Substitutions in an antibody Fv against an HxlR family regulator

An aspartate on one of the target's helices stands out at this site: in the starting design, an arginine, a histidine and an isoleucine from a single antibody loop converge on it. The target is a DNA-binding transcriptional regulator of the HxlR family, or one domain of it.

Target sequence: MRKPVETATRVCPVEVATAVLGGAWKLTIVKHLLEKPYRYGQLCRALPLAPPRSLTRQLRELEEDGIVRREVYAEVPPKVEYSLTPLGDSLAPIVDQINAWGKSYPQ

Starting design: VH: QVQLVQSGAEVKKPGSSVKVSCKASGGTFSDYEYSWVRQAPGQGLEYLGEVIPRLGRINYNKKFKGRVTITADKSTSTAYMELSSLRSEDTAVYYCARLPYFTVPAENFIYYWGQGTMVTVSS VL: DVVMTQSPLSLPVTLGQPASISCRSSQSKPPSILKRHLNWFQQRPGQSPRRLIYKASTRDSGVPDRFSGSGSGTDFTLKISRVEAEDVGVYYCMQESHGMNTFGQGTKLEIK

In silico complex, binder last:
């Protein structure tokens, strides 16, 4: 468990959610993975504003927090896909409501 | 090689408790989730709950209303399931199972099952 | 709570003939999520269960290609193209969900 998440468990559930999902790209990564598995390059193209180092770091944090899983297929070269765990998939209604709220935000 | 070796058969009286162990070998213990499933004689499979040791996360089937306690010991690579307030209906074979939860090679993305532990509850 | 409903519950089959087992989830999750976490297990007489299919259609390692899985939405199917004597046993679908894994009732496959 990442330290910020561990610390948040001693405070309140909202802080746990913030620690797990916080960051510029994590909710958008989850939104894309709810549709299908992605390879790293596909995620880069889906999030073109995310610097590669930030995307890599946030994917690793999502993996460490148990939201995302990497699947490595034995072939040449190896195929690596990112997909949601069952815990990650439980975020679907939350992502839907966040997206709906964002659509209604004054522009 | 991956093995899940469970503790031996037990005969228990109603109202007592049983604790079944599941010792895992092969791979890094914390990379997996460990689940418990039971099967009463002539019946289907019933999920009891799971532990994800690396996250410190435990999930329970609500049907058992706090009678099940699931734990894991990283130092011994062993998962445990304890069922309290035993009833005759709890007579079953209890299985532990292991599935990768974190990144592992695809060849290791296999659902392994222990040999089962028969728990007999009789008055 | 999710209920997984299998049909048929008993399936007598002639050797060499095809067999088909269906499984329906009571949950109306997005099809991609259900498909991603839908599994099929085989339990031969006197043995522990063994996973055959995961992600609705991906065969596990060492599973013969006569086994195939398909489906989307809430409806899933396990097919055996040519039943062999070693295929006798009980087959379970199982849906993984956060906090709860749910098995179907089981389908007992027997040779006529």
């Amino acid at each position: 468990m990442r330290k910020p998440v561990e610390t948040a468990t001693r405070v309140c559930p909202v802080e746990v959610a913030t620690a797990v999902l916080g960051g510029a790209w994590k909710l958008t990564i989850v939104k894309h993975l709810l549709e299908k598995p992605y390879r790293y390059g596909q995620l880069c193209r889906a999030l073109p504003l995310a610097p590669p180092r930030s995307l890599t770091r946030q994917l690793r944090e999502l993996e460490e927090d148990g939201i995302v899983r990497r699947e490595v297929y034995a072939e040449v070269p190896p195929k690596v896909e990112y997909s949601l765990t069952p815990l990650g998939d439980s975020l679907a209604p939350i992502v839907d409501q966040i997206n709906a709220w964002g659509k209604s935000y004054p522009q | 090689q991956v093995q899940l070796v469970q503790s031996g058969a037990e005969v228990k009286k109603p109202g007592s408790s049983v604790k079944v162990s599941c010792k895992a070998s092969g791979g890094t213990f914390s990379d997996y989730e460990y689940s418990w499933v039971r099967q009463a004689p002539g019946q289907g499979l019933e999920y009891l709950g799971e532990v994800i040791p690396r996250l410190g996360r435990i999930n329970y089937n609500k049907k058992f209303k706090g009678r099940v306690t699931i734990t894991a010991d990283k130092s011994t690579s062993t998962a445990y399931m304890e069922l309290s307030s035993l009833r005759s209906e709890d007579t079953a074979v209890y299985y532990c199972a292991r599935l990768p939860y974190f990144t592992v090679p695809a060849e290791n993305f296999i659902y392994y099952w222990g040999q089962g532990t028969m728990v007999t509850v009789s008055s | 709570d999710v209920v997984m409903t299998q049909s048929p519950l008993s399936l007598p089959v002639t050797l060499g003939q095809p067999a088909s087992i269906s499984c329906r989830s009571s949950q109306s999750k997005p099809p991609s999520i259900l498909k991603r976490h839908l599994n099929w297990f085989q339990q031969r007489p006197g043995q522990s269960p063994r996973r055959l299919i995961y992600k609705a259609s991906t065969r596990d390692s060492g599973v013969p290609d006569r086994f195939s899985g398909s489906g989307s939405g809430t409806d899933f199917t396990l097919k055996i193209s040519r039943v062999e004597a070693e295929d006798v046993g009980v087959y379970y679908c199982m849906q993984e969900s956060h906090g709860m894994n749910t098995f179907g009732q089981g389908t007992k496959l027997e040779i006529k």

That aspartate is Asp89. The site also includes a strand from Arg69 to Tyr73 and a loop at Gly66. Target residues carry no prefix, while H: and L: mark the binder's heavy and light chains, each numbered sequentially. All structures here are predicted, and the binding outcomes are computed from them, not measured. The starting design is the first running best.

1. H:L55D replaces a CDR-H2 leucine that rests against Asp65 and Gly66. It yields a binder predicted to grip the target less firmly than the running best. No reliable pose emerges, but a carboxylate would plausibly be repelled by the acidic Asp65. The leucine stays.

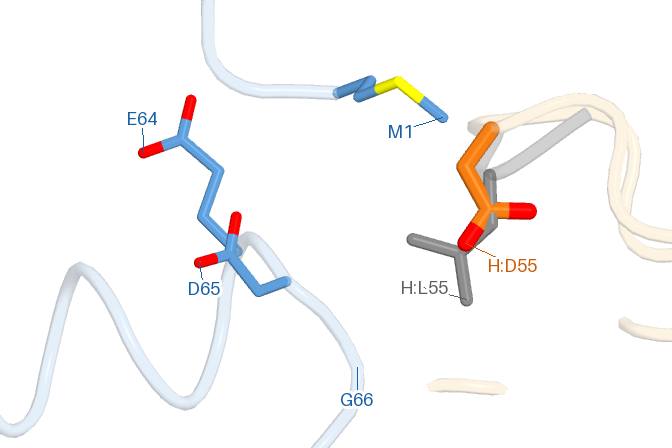
H:L55D laid onto the earlier design's pose near Asp65 and Gly66, with the old side chain gray, the new one orange and target residues blue. In every panel, a dashed line is a polar contact in that particular model; the discussion ignores those that don't recur across predictions.

2. H:F102Y adds a hydroxyl to a CDR-H3 ring that only grazes Glu63, Glu64 and Gly66. After this substitution, the binder is expected to bind more loosely. The variant cannot be placed with confidence, and such faint earlier contacts do not explain the loss. Phenylalanine is retained.

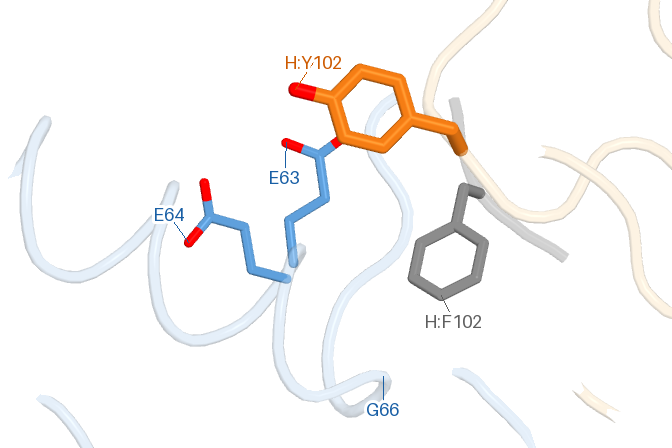
H:F102Y with target residues Glu63, Glu64 and Gly66.

3. L:P30Y changes a CDR-L1 proline that has no consistent contact with the target. The variant's predicted engagement intensifies, and it becomes the running best. L:Tyr30 lies against Ala92, Pro93 and Asp96 and hydrogen-bonds to Asp96. Tyrosine probably suits this helix because its ring covers small nonpolar side chains while its hydroxyl can reach a carboxylate.

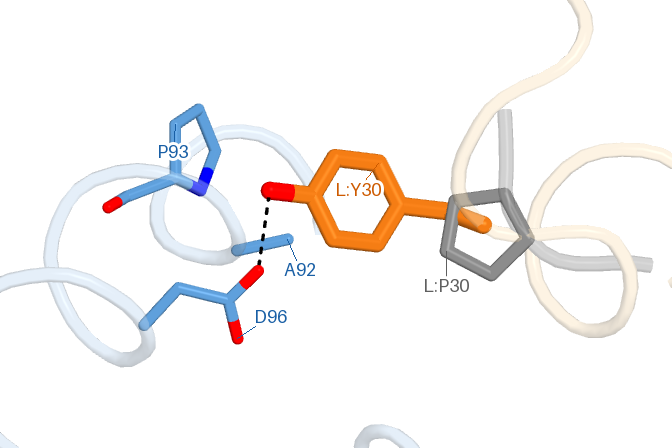
L:P30Y with target residues Ala92, Pro93 and Asp96.

4. H:A106V enlarges a CDR-H3 alanine that touches Tyr73 and shares a backbone hydrogen bond with Val72. Built into the running best, the substitution tightens modelled binding and is carried forward. H:Val106 keeps both interactions and also meets Glu71. The added surface may account for the gain, helped by the preference of β-branched residues for an extended backbone.

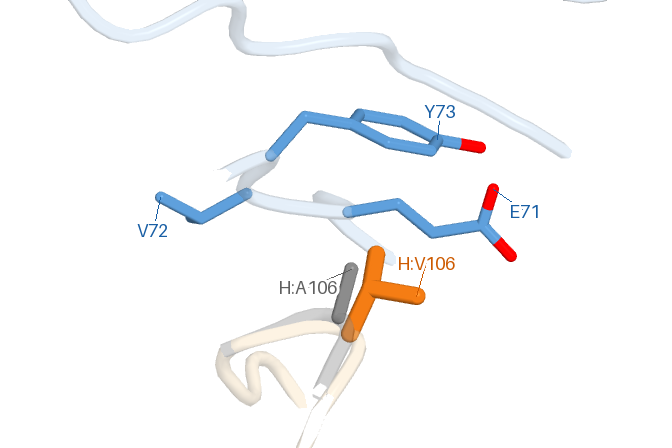
H:A106V with target residues Glu71, Val72 and Tyr73.

5. L:H37R exchanges a CDR-L1 histidine that contacts Pro86 and Asp89 and hydrogen-bonds to the latter. The computed verdict is improved binding, so arginine joins the running best. L:Arg37 still touches Pro86, forms a salt bridge with Asp89 and hydrogen-bonds to the Leu84 backbone. These bonds appear to outweigh the nearby positive charge of Arg69. Shifts elsewhere may contribute: H:Tyr101 and L:His98 gain contact with Pro86, and H:Tyr101 moves a hydrogen bond from the backbone of Gly66 to that of Leu87.

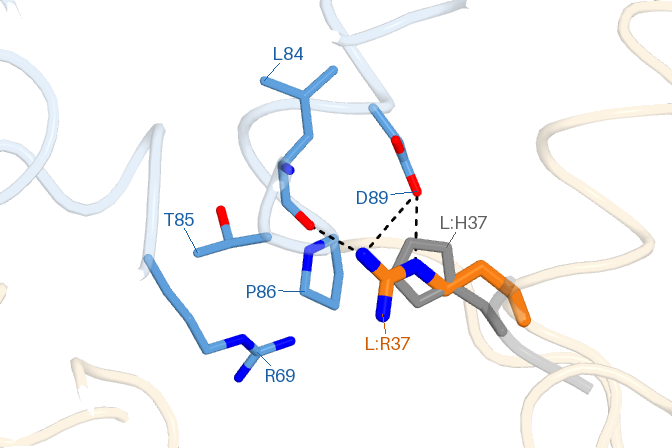
L:H37R with target residues Arg69, Leu84, Pro86 and Asp89.

6. H:T103W replaces a CDR-H3 threonine that sits against Arg70 and hydrogen-bonds to both its backbone and Glu63. The resulting binder is predicted to grip far less firmly than the running best, and it is set aside. With no dependable pose, the cause is uncertain, but an indole may simply be too large to fit beside the strand.

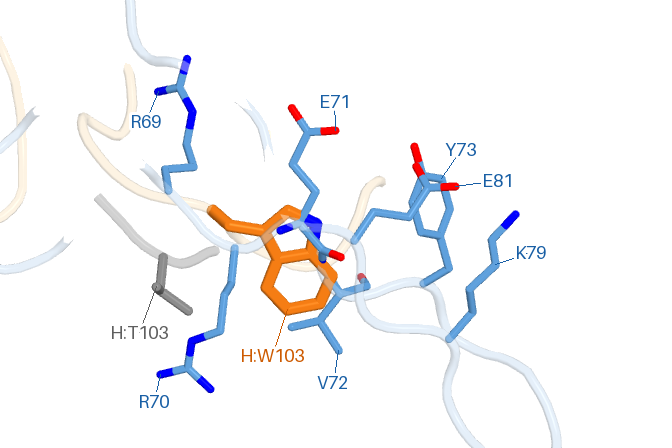
H:T103W laid onto the earlier design's pose, with target residues Arg69 to Tyr73, Lys79 and Glu81.

7. H:Y101V alters a CDR-H3 tyrosine that lies across Gly66, Thr85 and Pro86, hydrogen-bonds to the Leu87 backbone and uses its own backbone to bond with Arg69. After the substitution, predicted binding is looser, so tyrosine remains. H:Val101 merely brushes Arg69 and Thr85, while H:Leu55 loses Gly66 and H:Arg57 picks up Leu87. Valine presumably lacks both the reach of the ring and its polar tip.

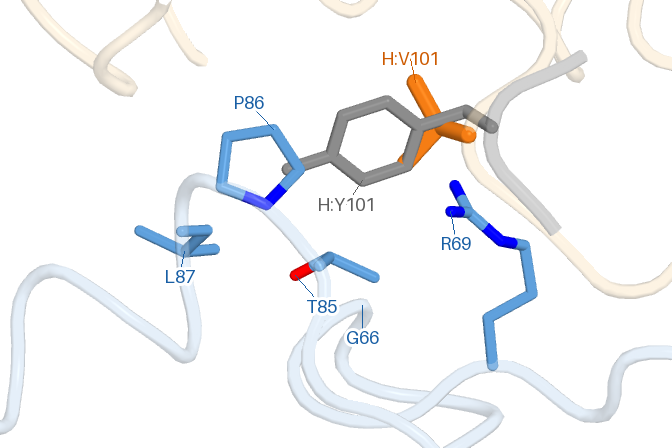
H:Y101V with target residues Gly66, Arg69, Thr85, Pro86 and Leu87.

8. H:R57L swaps a CDR-H2 arginine that, in the running best, scarcely reaches Leu87. This variant's engagement with the target is expected to strengthen, and it becomes the running best. H:Leu57 settles against Leu87, and L:His98 gains contact with Ser90. A nonpolar side chain is probably a better neighbour for the target's leucine than a flexible, charged one.

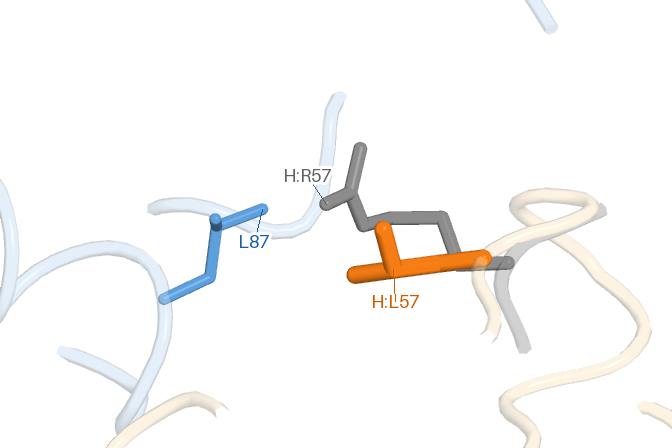
H:R57L with target residue Leu87.

9. H:F109Y adds a hydroxyl to the CDR-H3 ring that leans on Arg69. Introduced into the running best, it leaves predicted binding about the same and is not kept. H:Tyr109 retains the contact and adds a hydrogen bond to Arg69. That bond may do little more than replace bonds to water.

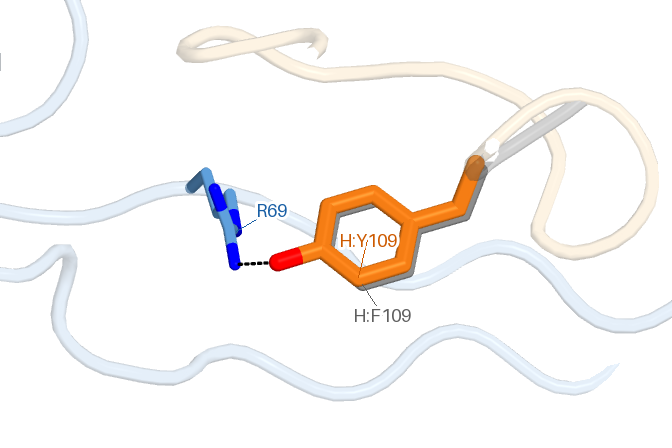
H:F109Y with target residue Arg69.

10. L:R37L replaces the arginine near Arg69 that pairs with Asp89, bonds to the Leu84 backbone and touches Pro86. The predicted verdict is greatly reduced binding, and arginine stays. L:Leu37 makes only glancing contact with Asp89. H:Tyr101 shifts from Pro86 and Leu87 toward Gly66 and Thr85, and L:Glu96 loses Pro86. The likely problem is that leucine, unlike histidine or arginine, offers Asp89 no polar partner.

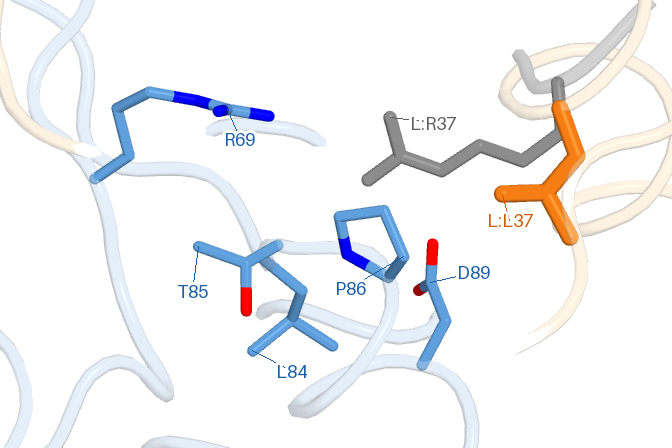
L:R37L with target residues Arg69, Leu84, Pro86 and Asp89.

11. L:E96N puts a shorter, neutral residue in place of a CDR-L3 glutamate that rests on Pro86. It yields a binder modelled to grip about as firmly as the running best, which stands. L:Asn96 hardly reaches Pro86, suggesting that neither this contact nor the charge contributes much.

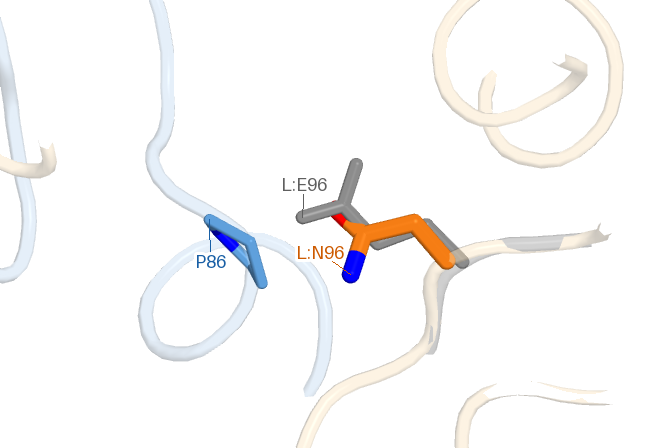
L:E96N with target residue Pro86.

12. H:Y101L replaces the tyrosine that now covers Thr85 and Pro86 and bonds with Arg69 and the Leu87 backbone. After this change, the binder is predicted to bind much more loosely, so tyrosine is kept. H:Leu101 only skims Arg69, while H:Val106 loses Glu71 and L:Glu96 loses Pro86. Together with valine, this suggests that hydrophobicity alone cannot stand in for a flat ring bearing a hydroxyl.

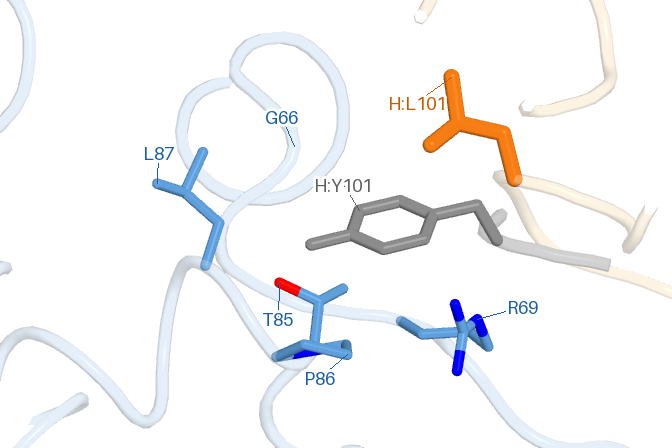
H:Y101L with target residues Gly66, Arg69, Thr85, Pro86 and Leu87.

13. L:H98F changes a CDR-L3 histidine lying against Pro86, Leu87 and Ser90. The variant's computed engagement remains roughly steady, and the running best is unchanged. L:Phe98 keeps Pro86 and Leu87 but not Ser90, while H:Tyr101 adds interactions with Gly66 and Thr85. Either ring seems able to cover this patch.

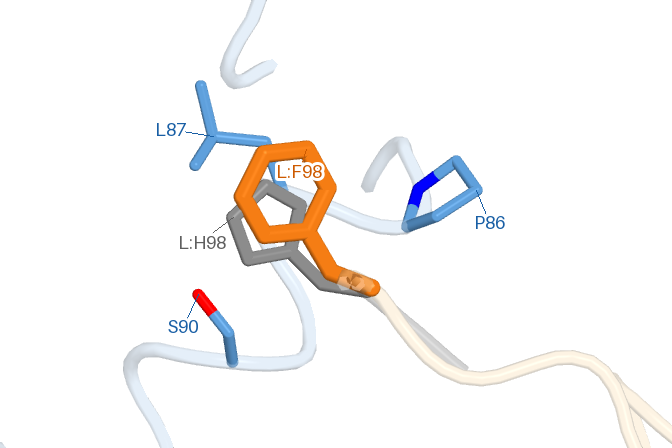
L:H98F with target residues Pro86, Leu87 and Ser90.

14. H:P105T replaces a CDR-H3 proline in marginal contact with Val72. Placed in the running best, the substitution roughly preserves predicted binding and is not adopted. H:Thr105 is just as peripheral. H:Tyr101 trades its Leu87 bond for bonds to Gly66 and Thr85, and H:Thr103 loses its hydrogen bonds to Glu63 and Arg70. Those threonine bonds may therefore be dispensable, or offset by the other changes.

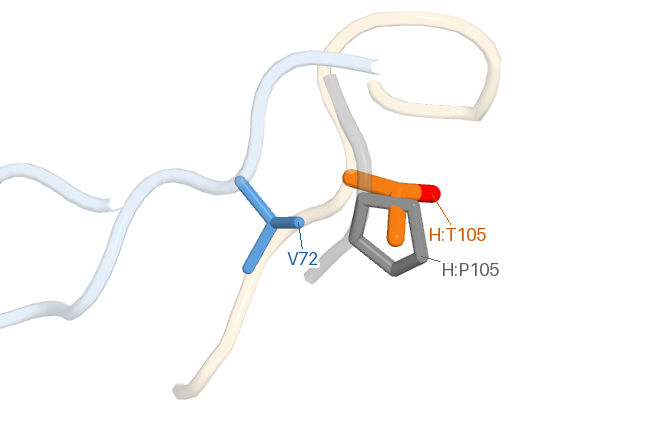
H:P105T with target residue Val72.

15. L:I33H exchanges a CDR-L1 isoleucine nestled against Leu34 and Asp89. The modelled verdict is reduced binding, and isoleucine stays. L:His33 hydrogen-bonds to the Leu34 backbone but gives up the packing. Elsewhere, H:Tyr101 gains Gly66 and L:Glu96 loses Pro86. The new polar bond apparently does not repay the lost nonpolar contact.

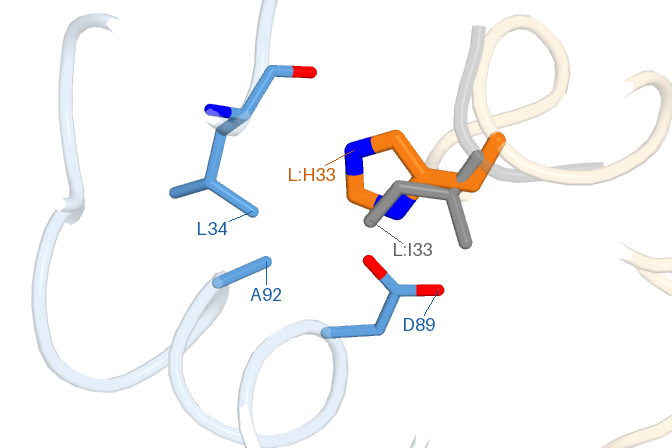
L:I33H with target residues Leu34, Asp89 and Ala92.

The best design overall is H:R57L/H:A106V/L:P30Y/L:H37R. It is predicted to bind far better than the starting design, and its interface is modelled with confidence.

Final design: VH: QVQLVQSGAEVKKPGSSVKVSCKASGGTFSDYEYSWVRQAPGQGLEYLGEVIPRLGLINYNKKFKGRVTITADKSTSTAYMELSSLRSEDTAVYYCARLPYFTVPVENFIYYWGQGTMVTVSS VL: DVVMTQSPLSLPVTLGQPASISCRSSQSKYPSILKRRLNWFQQRPGQSPRRLIYKASTRDSGVPDRFSGSGSGTDFTLKISRVEAEDVGVYYCMQESHGMNTFGQGTKLEIK

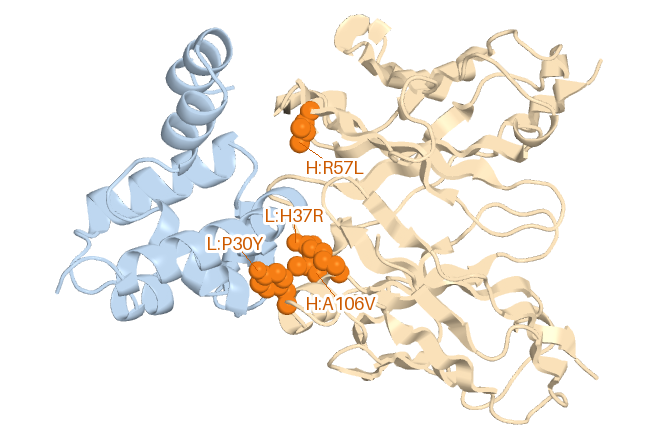
The whole final complex, with the target pale blue, the binder pale orange and the side chains that differ from the start as orange spheres.

The predictions favor a binder that holds both the helix around Asp89 and the neighbouring strand. At the helix, they favor L:Arg37 alongside L:Arg36 to pair with Asp89, H:Tyr101 over Thr85 and Pro86, and L:Tyr30 reaching Asp96. Nonpolar side chains suit the surrounding contacts: H:Leu57 on Leu87, L:Ile33 on Leu34 and H:Leu55 on Gly66. Along the strand, compact residues are preferred, with H:Thr103 beside Arg70 and H:Val104 and H:Val106 pairing backbone to backbone with the target.

The substitutions tried at H:Pro105, H:Phe109, L:Glu96 and L:His98 make little predicted difference. The costliest in the models are leucine in place of H:Tyr101 or L:Arg37 and tryptophan in place of H:Thr103. The predictions also disfavor valine for H:Tyr101, an aspartate facing Asp65, a hydroxyl on H:Phe102 and histidine for L:Ile33.